Student: How does a binder grip a surface where charged side chains sit among aromatic rings, prolines and exposed backbone?

Tutor: It has to cover the nonpolar parts while giving hydrogen-bond partners to the polar groups it buries. That is the problem on this helix and its neighbouring loops in recombination endonuclease VII from Nocardia. All structures and binding effects here are computed, not measured.

Student: The target sequence, possibly just one domain, is: MHRYGITRDQYEQLYDQQGGICRICGHPPEGRPLVVDHCHLSDPVRVRALLCANCNAALGLLREDPAVMVRAAEYIGSQLAA

The starting nanobody is: QVQLQESGGGLVQAGGSLRLSCAASGSTDDIHLYGWYRQAPGKEREFVAGITRRGTTNYADSVKGRFTISRDNAKNTVYLQMNSLKPEDTAVYYCAVEIIVFPDDGSGPAELPMYWGQGTQVTVSS

Folding the sequences together gives this model.
Amino acid sequence: MHRYGITRDQYEQLYDQQGGICRICGHPPEGRPLVVDHCHLSDPVRVRALLCANCNAALGLLREDPAVMVRAAEYIGSQLAA
Amino acid sequence: QVQLQESGGGLVQAGGSLRLSCAASGSTDDIHLYGWYRQAPGKEREFVAGITRRGTTNYADSVKGRFTISRDNAKNTVYLQMNSLKPEDTAVYYCAVEIIVFPDDGSGPAELPMYWGQGTQVTVSS
Repeated sequence: MHRYGITRDQYEQLYDQQGGICRICGHPPEGRPLVVDHCHLSDPVRVRALLCANCNAALGLLREDPAVMVRAAEYIGSQLAA
Repeated sequence: QVQLQESGGGLVQAGGSLRLSCAASGSTDDIHLYGWYRQAPGKEREFVAGITRRGTTNYADSVKGRFTISRDNAKNTVYLQMNSLKPEDTAVYYCAVEIIVFPDDGSGPAELPMYWGQGTQVTVSS
């Protein structure tokens, strides 16, 4: 057991609360279970949600920086309007 | 270990309604999500609607407000009520279920086996 992991009951509760879908993209995971995402800014560290592997990795690649994520969305949106 | 049988598809005029059914048999006590997916010709399969063991529902944005998923626990059957149908809803509709496998060592979920029905055609004419 990890110090910051969750129990099976806690996982199933989050899963049911989220309707069986990734909290970010809103899709079921299809083939791989949703992964537990943690917020390391809180003391103690706490679970934020269940995410698909792609959304979880995307958060890390953008360094969990909301400003960068907003700029990325604006960048893509400007390309579609052209 | 789960068998799914869909029914209720057919041809309907735009604005009309259909109700799809999916009867589950086999090891149904372990199912965590019942879902409906659809695949139009030349497109990838997409998630339409899902309902969890406790009854929490989710819908794709394209069907919200028009489609309703429900479950009859006594019959192990899930339904998709499709109202205000549009030609773009034309597709083969698949019932699917997800089972989350939790290892005994407490390491968290490791596998997500899915079982699929054979599909039922829905055609919406203009």

I number each chain sequentially, without an antibody scheme, and every replacement is in the binder. The baseline is the best design so far. What happens in a trial of Pro109 to Thr, in CDR3?

Tutor: It ranks far worse, and the starting design remains the baseline. Proline lies against the target's Tyr11 and Pro33, whereas the variant has no reliable placement. Proline probably offers both a nonpolar ring and a backbone restraint that threonine lacks.

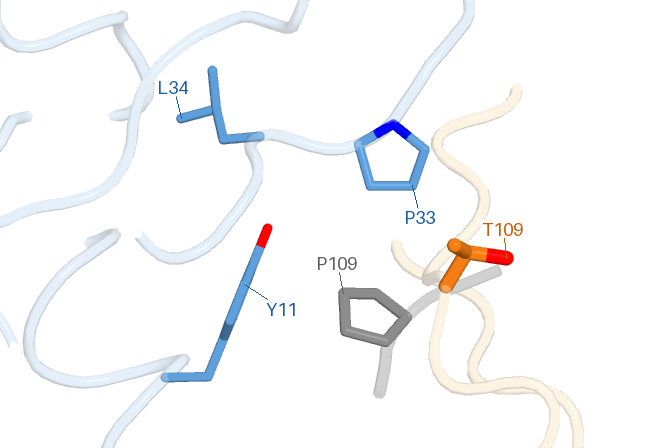
Pro109 to Thr, overlaid on the earlier pose near target Tyr11 and Pro33, with the old side chain gray, the new one orange and target residues blue. The close-ups each come from a single predicted structure, whose polar contacts are dashed; a bond that most other predictions lack is treated as absent in the text.

Student: What about Asn58 to Ser, in CDR2?

Tutor: Computed binding goes up, and Ser58 is carried forward. Asparagine hydrogen-bonds to the backbone of target Gln18 and Gly19. Serine keeps only the Gly19 bond and still touches target Ile21. A shorter side chain may simply fit this loop more comfortably.

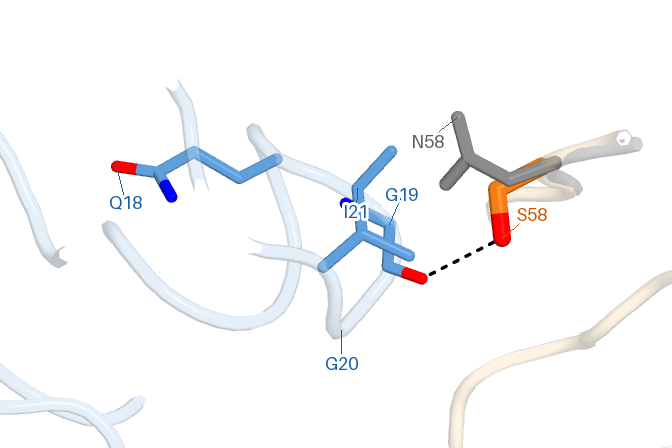
Asn58 to Ser beside target Gln18, Gly19 and Ile21.

Student: And Glu98 to His, Ile100 to Leu, Gly108 to Val and Met114 to Ile, all in CDR3?

Tutor: The modelled interaction gets stronger, so all four join the baseline. Position 98 trades a hydrogen bond to target Tyr15 for contact with target Pro28. Leu100 stays against target Tyr15, Ile114 stays against target Glu30, and Val108 only grazes the target. Binder Leu33 also gains contact with target Tyr15 and Gly20. Removing a charge near nonpolar rings may help, but no replacement can take the credit alone.

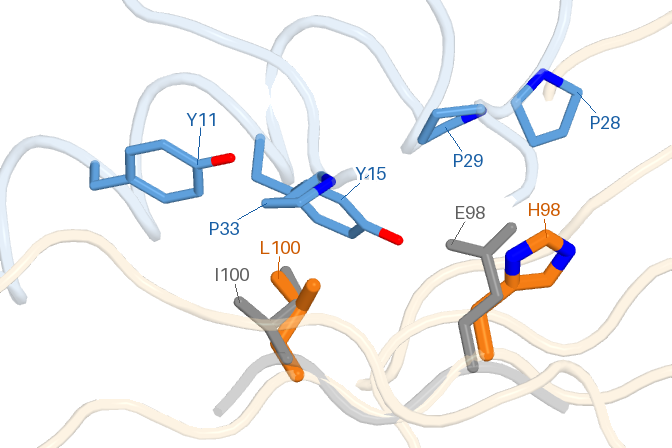
Glu98 to His and Ile100 to Leu near target Tyr15 and Pro28.

Student: How do Phe102 to Ile, Gly106 to Arg and Ser107 to Val fare in that loop?

Tutor: They give a poorer predicted binder and are dropped. Phenylalanine covers target Arg8, Tyr11 and Glu12, while isoleucine misses Glu12. The backbone of Arg106 bonds to target Arg8, and Val107 reaches target Ile6 and Thr7. Those gains may not repay losing a broad ring or placing a positive charge near another.

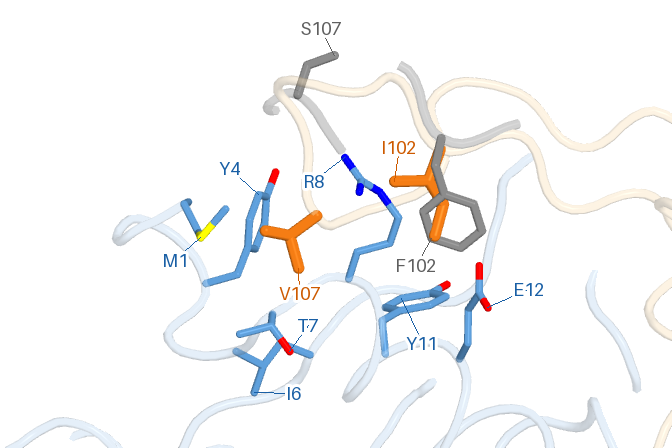
Phe102 to Ile and Ser107 to Val near target Ile6, Thr7, Arg8, Tyr11 and Glu12.

Student: What does His98 to Ile do?

Tutor: It ranks about the same, so histidine stays. Histidine rests against target Pro28, while isoleucine only brushes target Tyr15, Pro28 and Pro29. Binder Ser107 and Leu112 pick up contacts, which might compensate. The histidine ring seems dispensable.

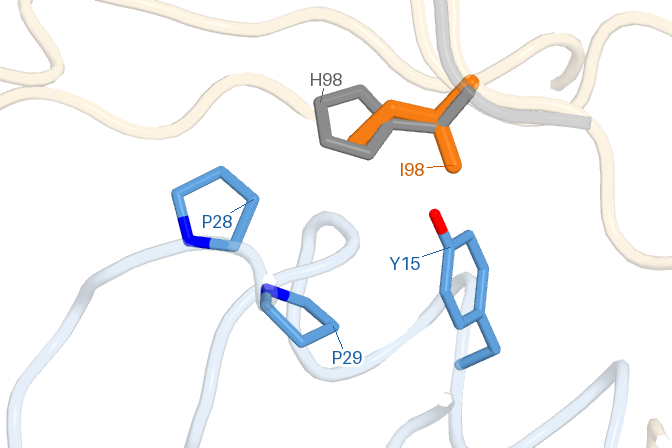
His98 to Ile beside target Tyr15, Pro28 and Pro29.

Student: Suppose we combine His32 to Tyr in CDR1 with Asp104 to Glu and Leu112 to Met in CDR3.

Tutor: That is a better predicted binder, and it becomes the baseline. Tyr32 keeps histidine's hydrogen bond to target Glu12 and contact with target Tyr15, and adds a bond to target Arg8. Leu112 has no persistent contact in the preceding baseline, but Met112 lies along target Pro29, Glu30, Gly31 and Pro33. Position 104 stays off the interface. Tyrosine's reach and methionine's flexibility plausibly outweigh losses elsewhere, including binder Arg53's salt bridge to target Glu12.

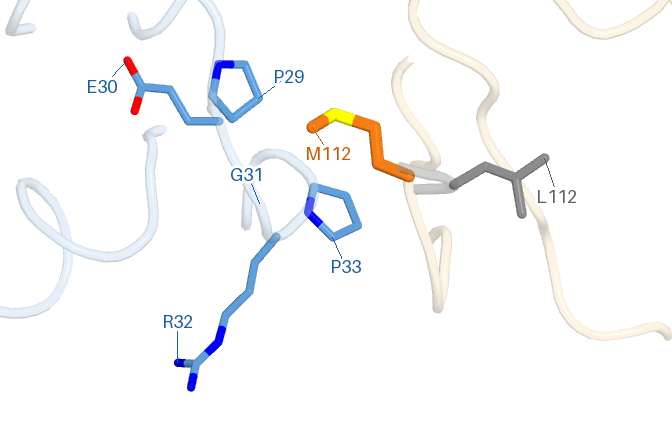
Leu112 to Met along the target loop from Pro29 to Pro33.

Student: What comes of Phe102 to Asn, Ser107 to Pro and Pro109 to Ala?

Tutor: Computed binding goes down sharply, with no dependable pose. In the baseline, binder Phe102 and Pro109 both meet target Tyr11, and Ser107 hydrogen-bonds to the backbone of target Ile6. Removing both rings and the hydroxyl probably leaves this patch poorly held.

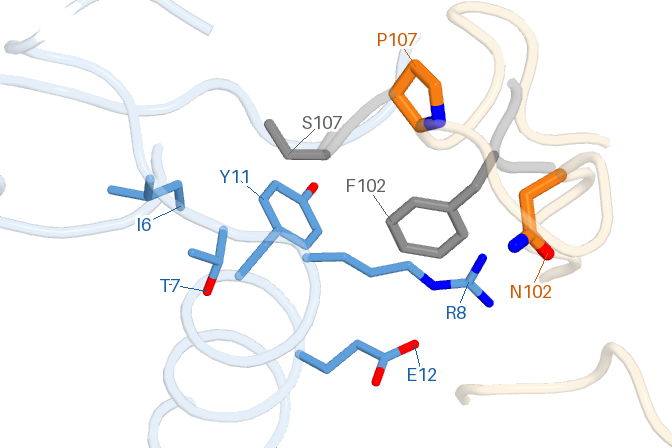
Ser107 to Pro and Phe102 to Asn, overlaid on the earlier pose near target Ile6, Arg8 and Tyr11.

Student: And Ile99 to Val, Pro103 to Glu, Ser107 to Asp and Glu111 to Asp?

Tutor: The modelled interaction is essentially unchanged, and the baseline stands. CDR3 positions 99, 103 and 111 have little or no target contact before or after. Asp107 loses the bond to target Ile6 but still touches it and Thr7, so that bond appears optional.

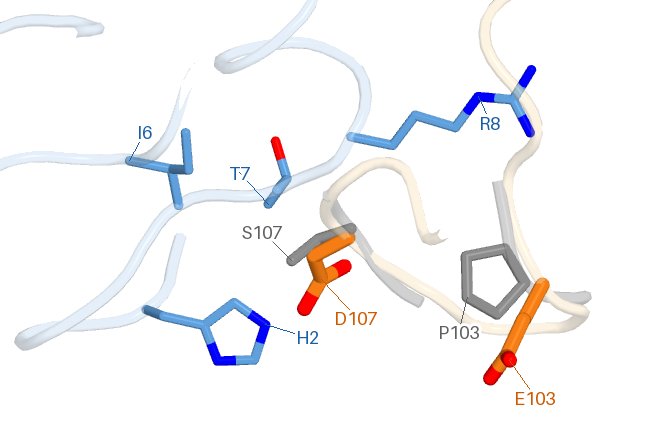
Ser107 to Asp and Pro103 to Glu, shown with target Ile6, Thr7 and Arg8.

Student: What about Arg54 to Lys and Ser58 to Phe in CDR2, plus Phe102 to Leu?

Tutor: This variant ranks far worse and has no trustworthy placement. Baseline Arg54 rests against target Asp16, and Ser58 bonds to target Gly19. Phenylalanine cannot make that bond and may crowd the loop, while Leu102 gives up the ring beside target Tyr11. Their shares of the loss are unclear.

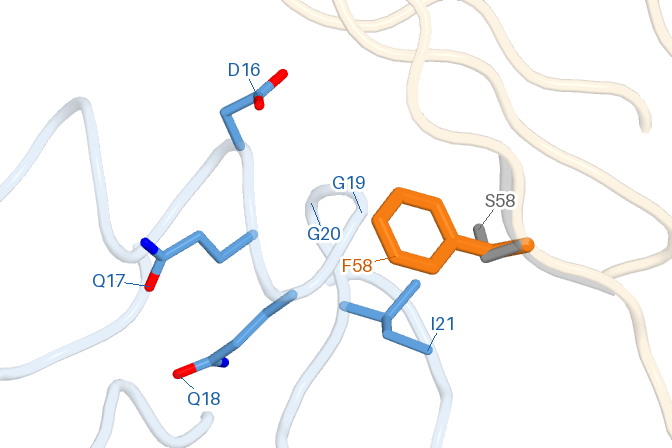
Ser58 to Phe, overlaid on the earlier pose near target Gly19 and Ile21.

Student: How about Ser58 to His, Leu100 to Thr and Ser107 to Asp?

Tutor: The modelled interaction gets weaker. His58 still touches target Ile21 but loses the Gly19 bond, and the smaller, more polar Thr100 loses target Tyr15. Asp107 switches its hydrogen bond to the backbone of target Arg8. Since aspartate is tolerated there in an earlier trial, positions 58 and 100 are likelier causes.

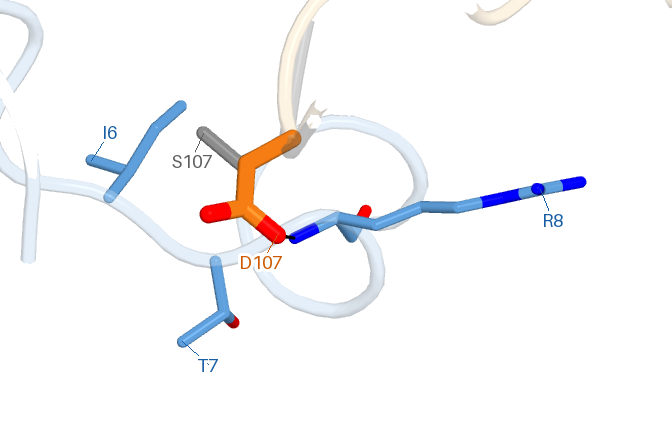
Ser107 to Asp beside target Ile6, Thr7 and Arg8.

Student: Does Val108 to His make a difference?

Tutor: Computed binding holds roughly steady, and valine stays. Valine touches target Tyr11 in this baseline, and histidine adds target Val36. Extra contact need not pay, perhaps because covering a polar ring costs it some hydration.

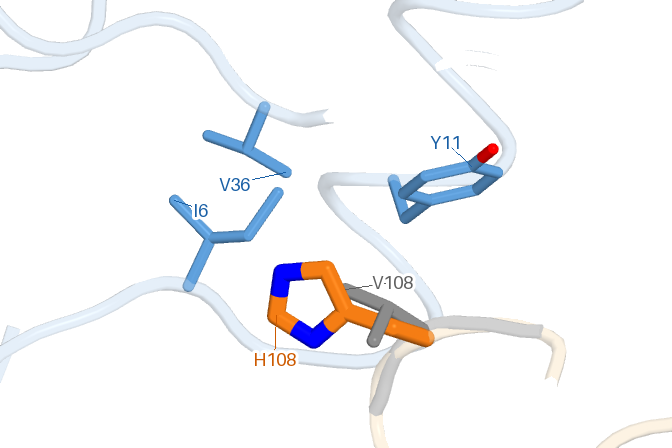
Val108 to His near target Tyr11 and Val36.

Student: What follows from Thr52 to Ile and Arg54 to Phe in CDR2, with Leu100 to Ile and Ile114 to Phe?

Tutor: A much poorer predicted binder, whose pose is uncertain. Baseline Thr52 hydrogen-bonds to target Asp16, with Arg54 alongside, so the replacements would surround a carboxylate with nonpolar groups. That is a plausible cause, though the baseline contacts of positions 100 and 114 with target Tyr15 and Glu30 may also suffer.

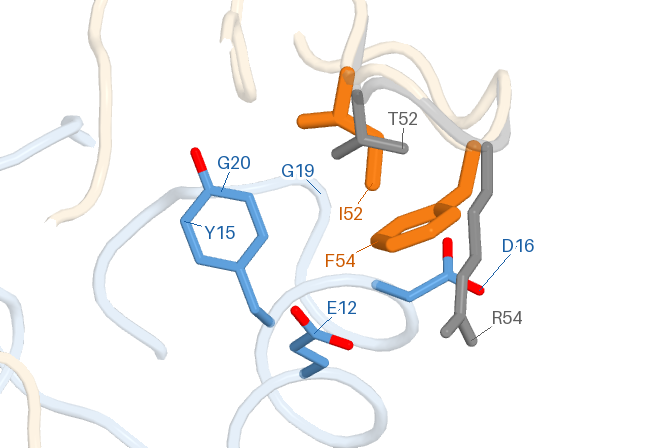
Thr52 to Ile and Arg54 to Phe near target Asp16 and Gly19.

Student: And Phe102 to Ile, Ser107 to Gly and Glu111 to Ala?

Tutor: It ranks worse. Ile102 keeps target Arg8 and Tyr11 and adds Glu12, Gly107 bonds to target Ile6 through its backbone, and position 111 remains marginal. However, Gly107 no longer touches target Thr7 or Arg8, binder His98 loses target Pro29, and binder Val108 loses target Tyr11. The loop may be seated less well, but the contacts single out no cause.

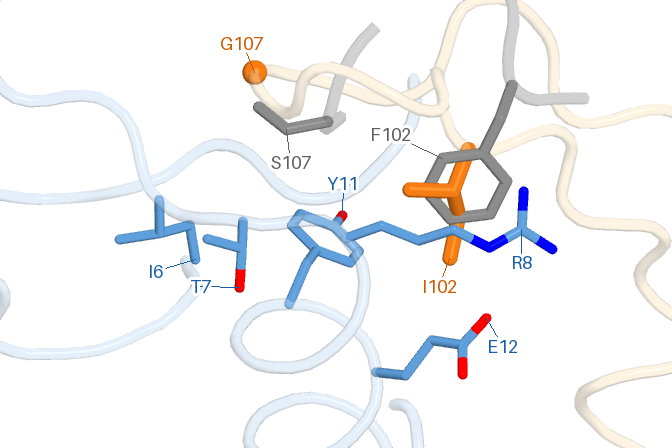
Phe102 to Ile and Ser107 to Gly near target Ile6, Arg8 and Tyr11.

Student: What happens with Tyr32 to Trp, Thr52 to Glu and Phe102 to Tyr?

Tutor: The modelled interaction gets much weaker, and no convincing pose emerges. Tryptophan lacks the hydroxyl of Tyr32, which bonds to target Arg8 and Glu12. Glu52 would put a negative charge beside target Asp16, and Tyr102 adds a polar group near target Tyr11. Charge repulsion is a reasonable suspect, though untested alone.

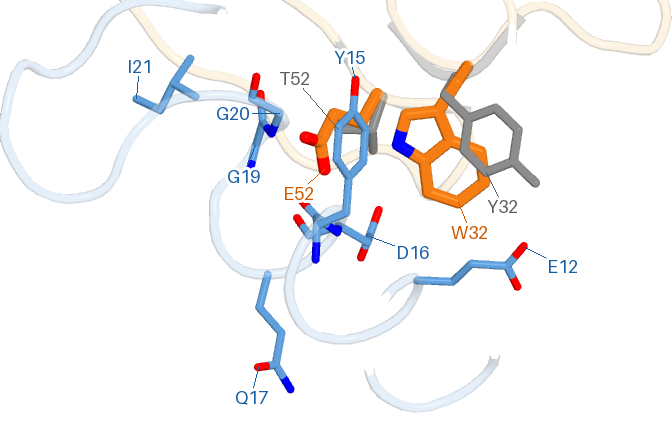
Tyr32 to Trp and Thr52 to Glu, overlaid on the earlier pose near target Glu12, Tyr15 and Asp16.

Student: Consider Tyr32 to Lys, Leu100 to Val, Pro109 to Ala and Met112 to Ile.

Tutor: Computed binding goes down steeply. Lys32 forms a salt bridge with target Glu12 but loses the bond to Arg8, and Val100 still meets target Tyr15. Ala109 leaves target Tyr11 and scarcely reaches Pro33, while Ile112 exchanges target Glu30 and Gly31 for Arg32. The loss at 109 echoes the trial that replaces that proline alone.

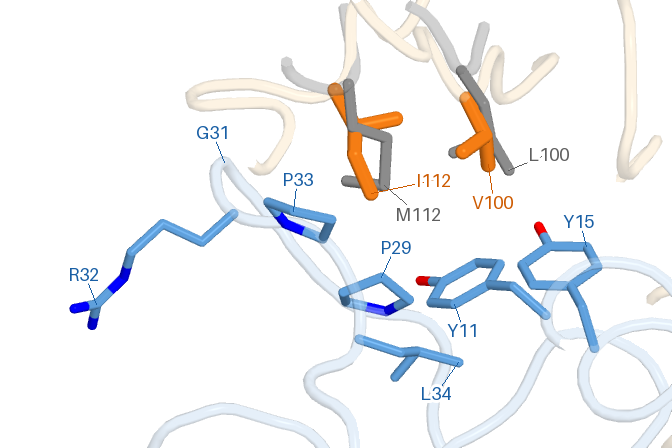
Met112 to Ile and Leu100 to Val near target Tyr15, Pro29, Arg32 and Pro33.

Student: What about Tyr32 to Trp, Arg54 to Asn, Thr56 to Tyr in CDR2 and Ala110 to Tyr in CDR3?

Tutor: The design ranks far worse and adopts a different pose. Trp32 touches target Tyr11, Glu12, Tyr15 and Pro33 without tyrosine's hydrogen bonds. Asn54 and Tyr56 bond to target Asp16, but Thr56's bond to its backbone is gone. Tyr110 finds no lasting contact. The added bulk may force a less favorable arrangement.

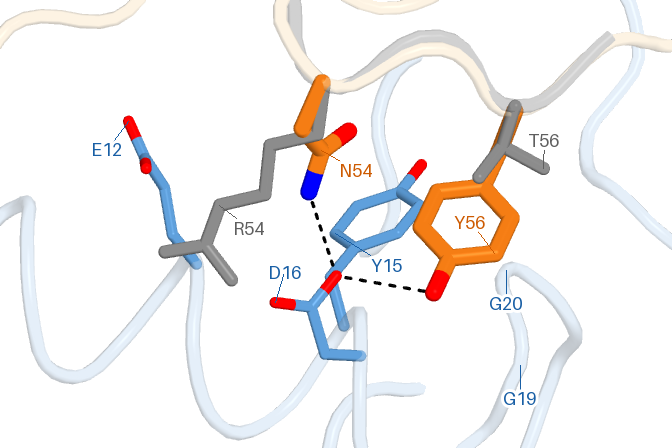
Thr56 to Tyr and Arg54 to Asn near target Tyr15, Asp16 and Gly19, with the old binder overlaid on the new pose.

Student: And Thr52 to Asn by itself?

Tutor: That is a far poorer predicted binder. Asparagine still hydrogen-bonds to target Asp16, but touches target Tyr15 instead of Gly19. The pose shifts, and binder Tyr32 loses its bonds to target Arg8 and Glu12. Threonine's compact shape therefore seems to matter beyond its ability to bond.

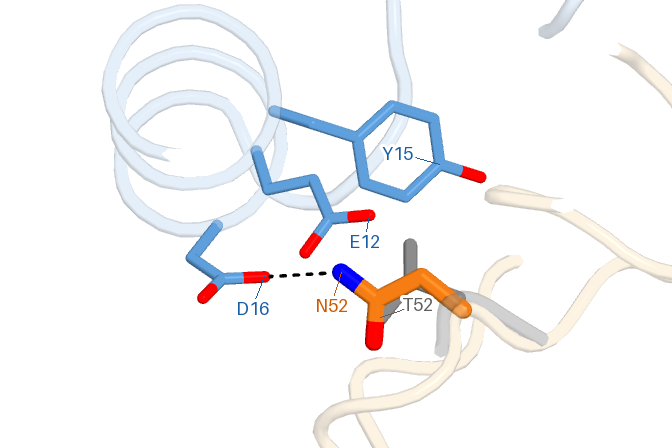
Thr52 to Asn near target Glu12, Tyr15 and Asp16, with the old binder overlaid on the new pose.

Student: How do Asp30 to Gly in CDR1, Gly106 to Ala and Ser107 to Asp fare?

Tutor: Computed binding is about level, so none is kept. Position 30 stays clear of the target, and 106 only skims target Arg8. Asp107 trades the bond to target Ile6 for one to target His2, again suggesting an adaptable edge.

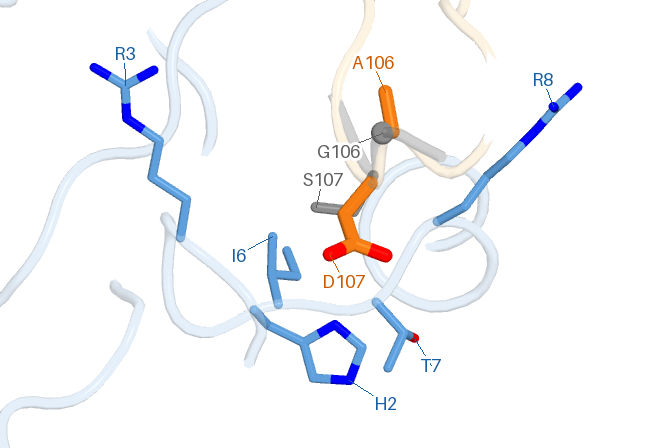
Ser107 to Asp and Gly106 to Ala near target His2, Ile6, Thr7 and Arg8.

Student: What about Thr52 to Gln, Thr56 to Arg and His98 to Val?

Tutor: The modelled interaction gets far weaker, with no credible placement. Both baseline threonines bond to target Asp16 and touch Gly19, and longer side chains probably cannot fit that close. Valine replaces the histidine touching target Pro29, but isoleucine's earlier tolerance there makes it a lesser suspect.

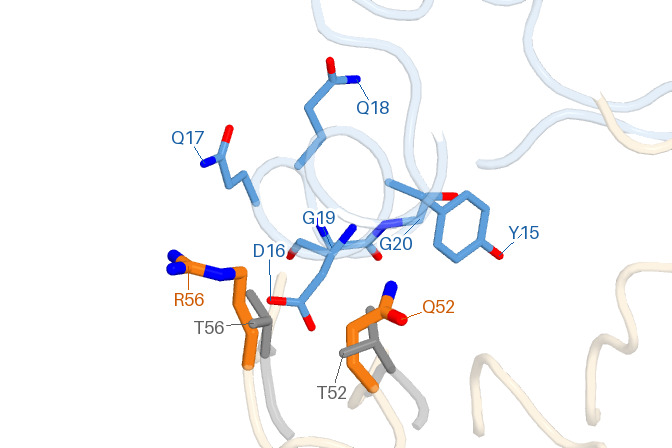
Thr52 to Gln and Thr56 to Arg near target Asp16 and Gly19.

Student: Which design is best overall?

Tutor: The baseline completed by His32 to Tyr, Asp104 to Glu and Leu112 to Met, which also carries Ser58, His98, Leu100, Val108 and Ile114. It ranks far better than the start and has a confidently predicted interface. Its sequence is: QVQLQESGGGLVQAGGSLRLSCAASGSTDDIYLYGWYRQAPGKEREFVAGITRRGTTSYADSVKGRFTISRDNAKNTVYLQMNSLKPEDTAVYYCAVHILVFPEDGSVPAEMPIYWGQGTQVTVSS

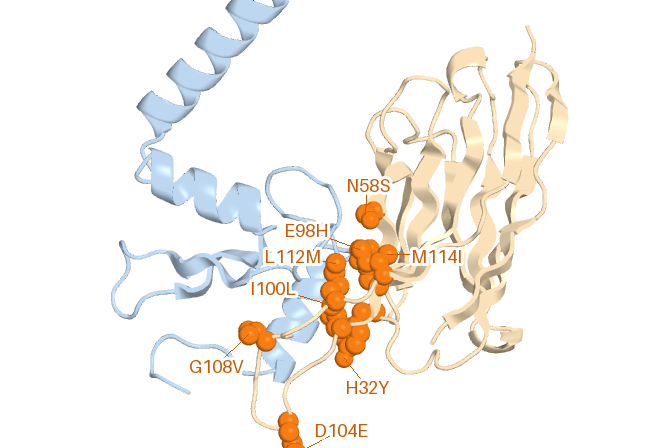
The final complex, with the target pale blue, the binder pale orange and side chains that differ from the start as orange spheres.

Student: So what does this target want from a binder?

Tutor: The predictions favor small hydroxyl side chains at binder positions 52, 56 and 58, facing target Asp16 and the Gly19 loop. They favor nonpolar cover for target Tyr11, Tyr15 and Pro33 from binder Leu100, Phe102 and Pro109. Binder Tyr32 suits target Arg8 and Glu12, and flexible Met112 suits the target loop from Pro29 to Pro33.

Thr52, Ser58 and Pro109 have support from single replacements, while the other preferences rest on combined trials. Binder positions 98, 107 and 108 tolerate some variation. The predictions argue against removing Pro109 or Phe102, crowding CDR2, or facing target Asp16 with nonpolar or acidic groups, and an added contact is no guarantee of stronger computed binding.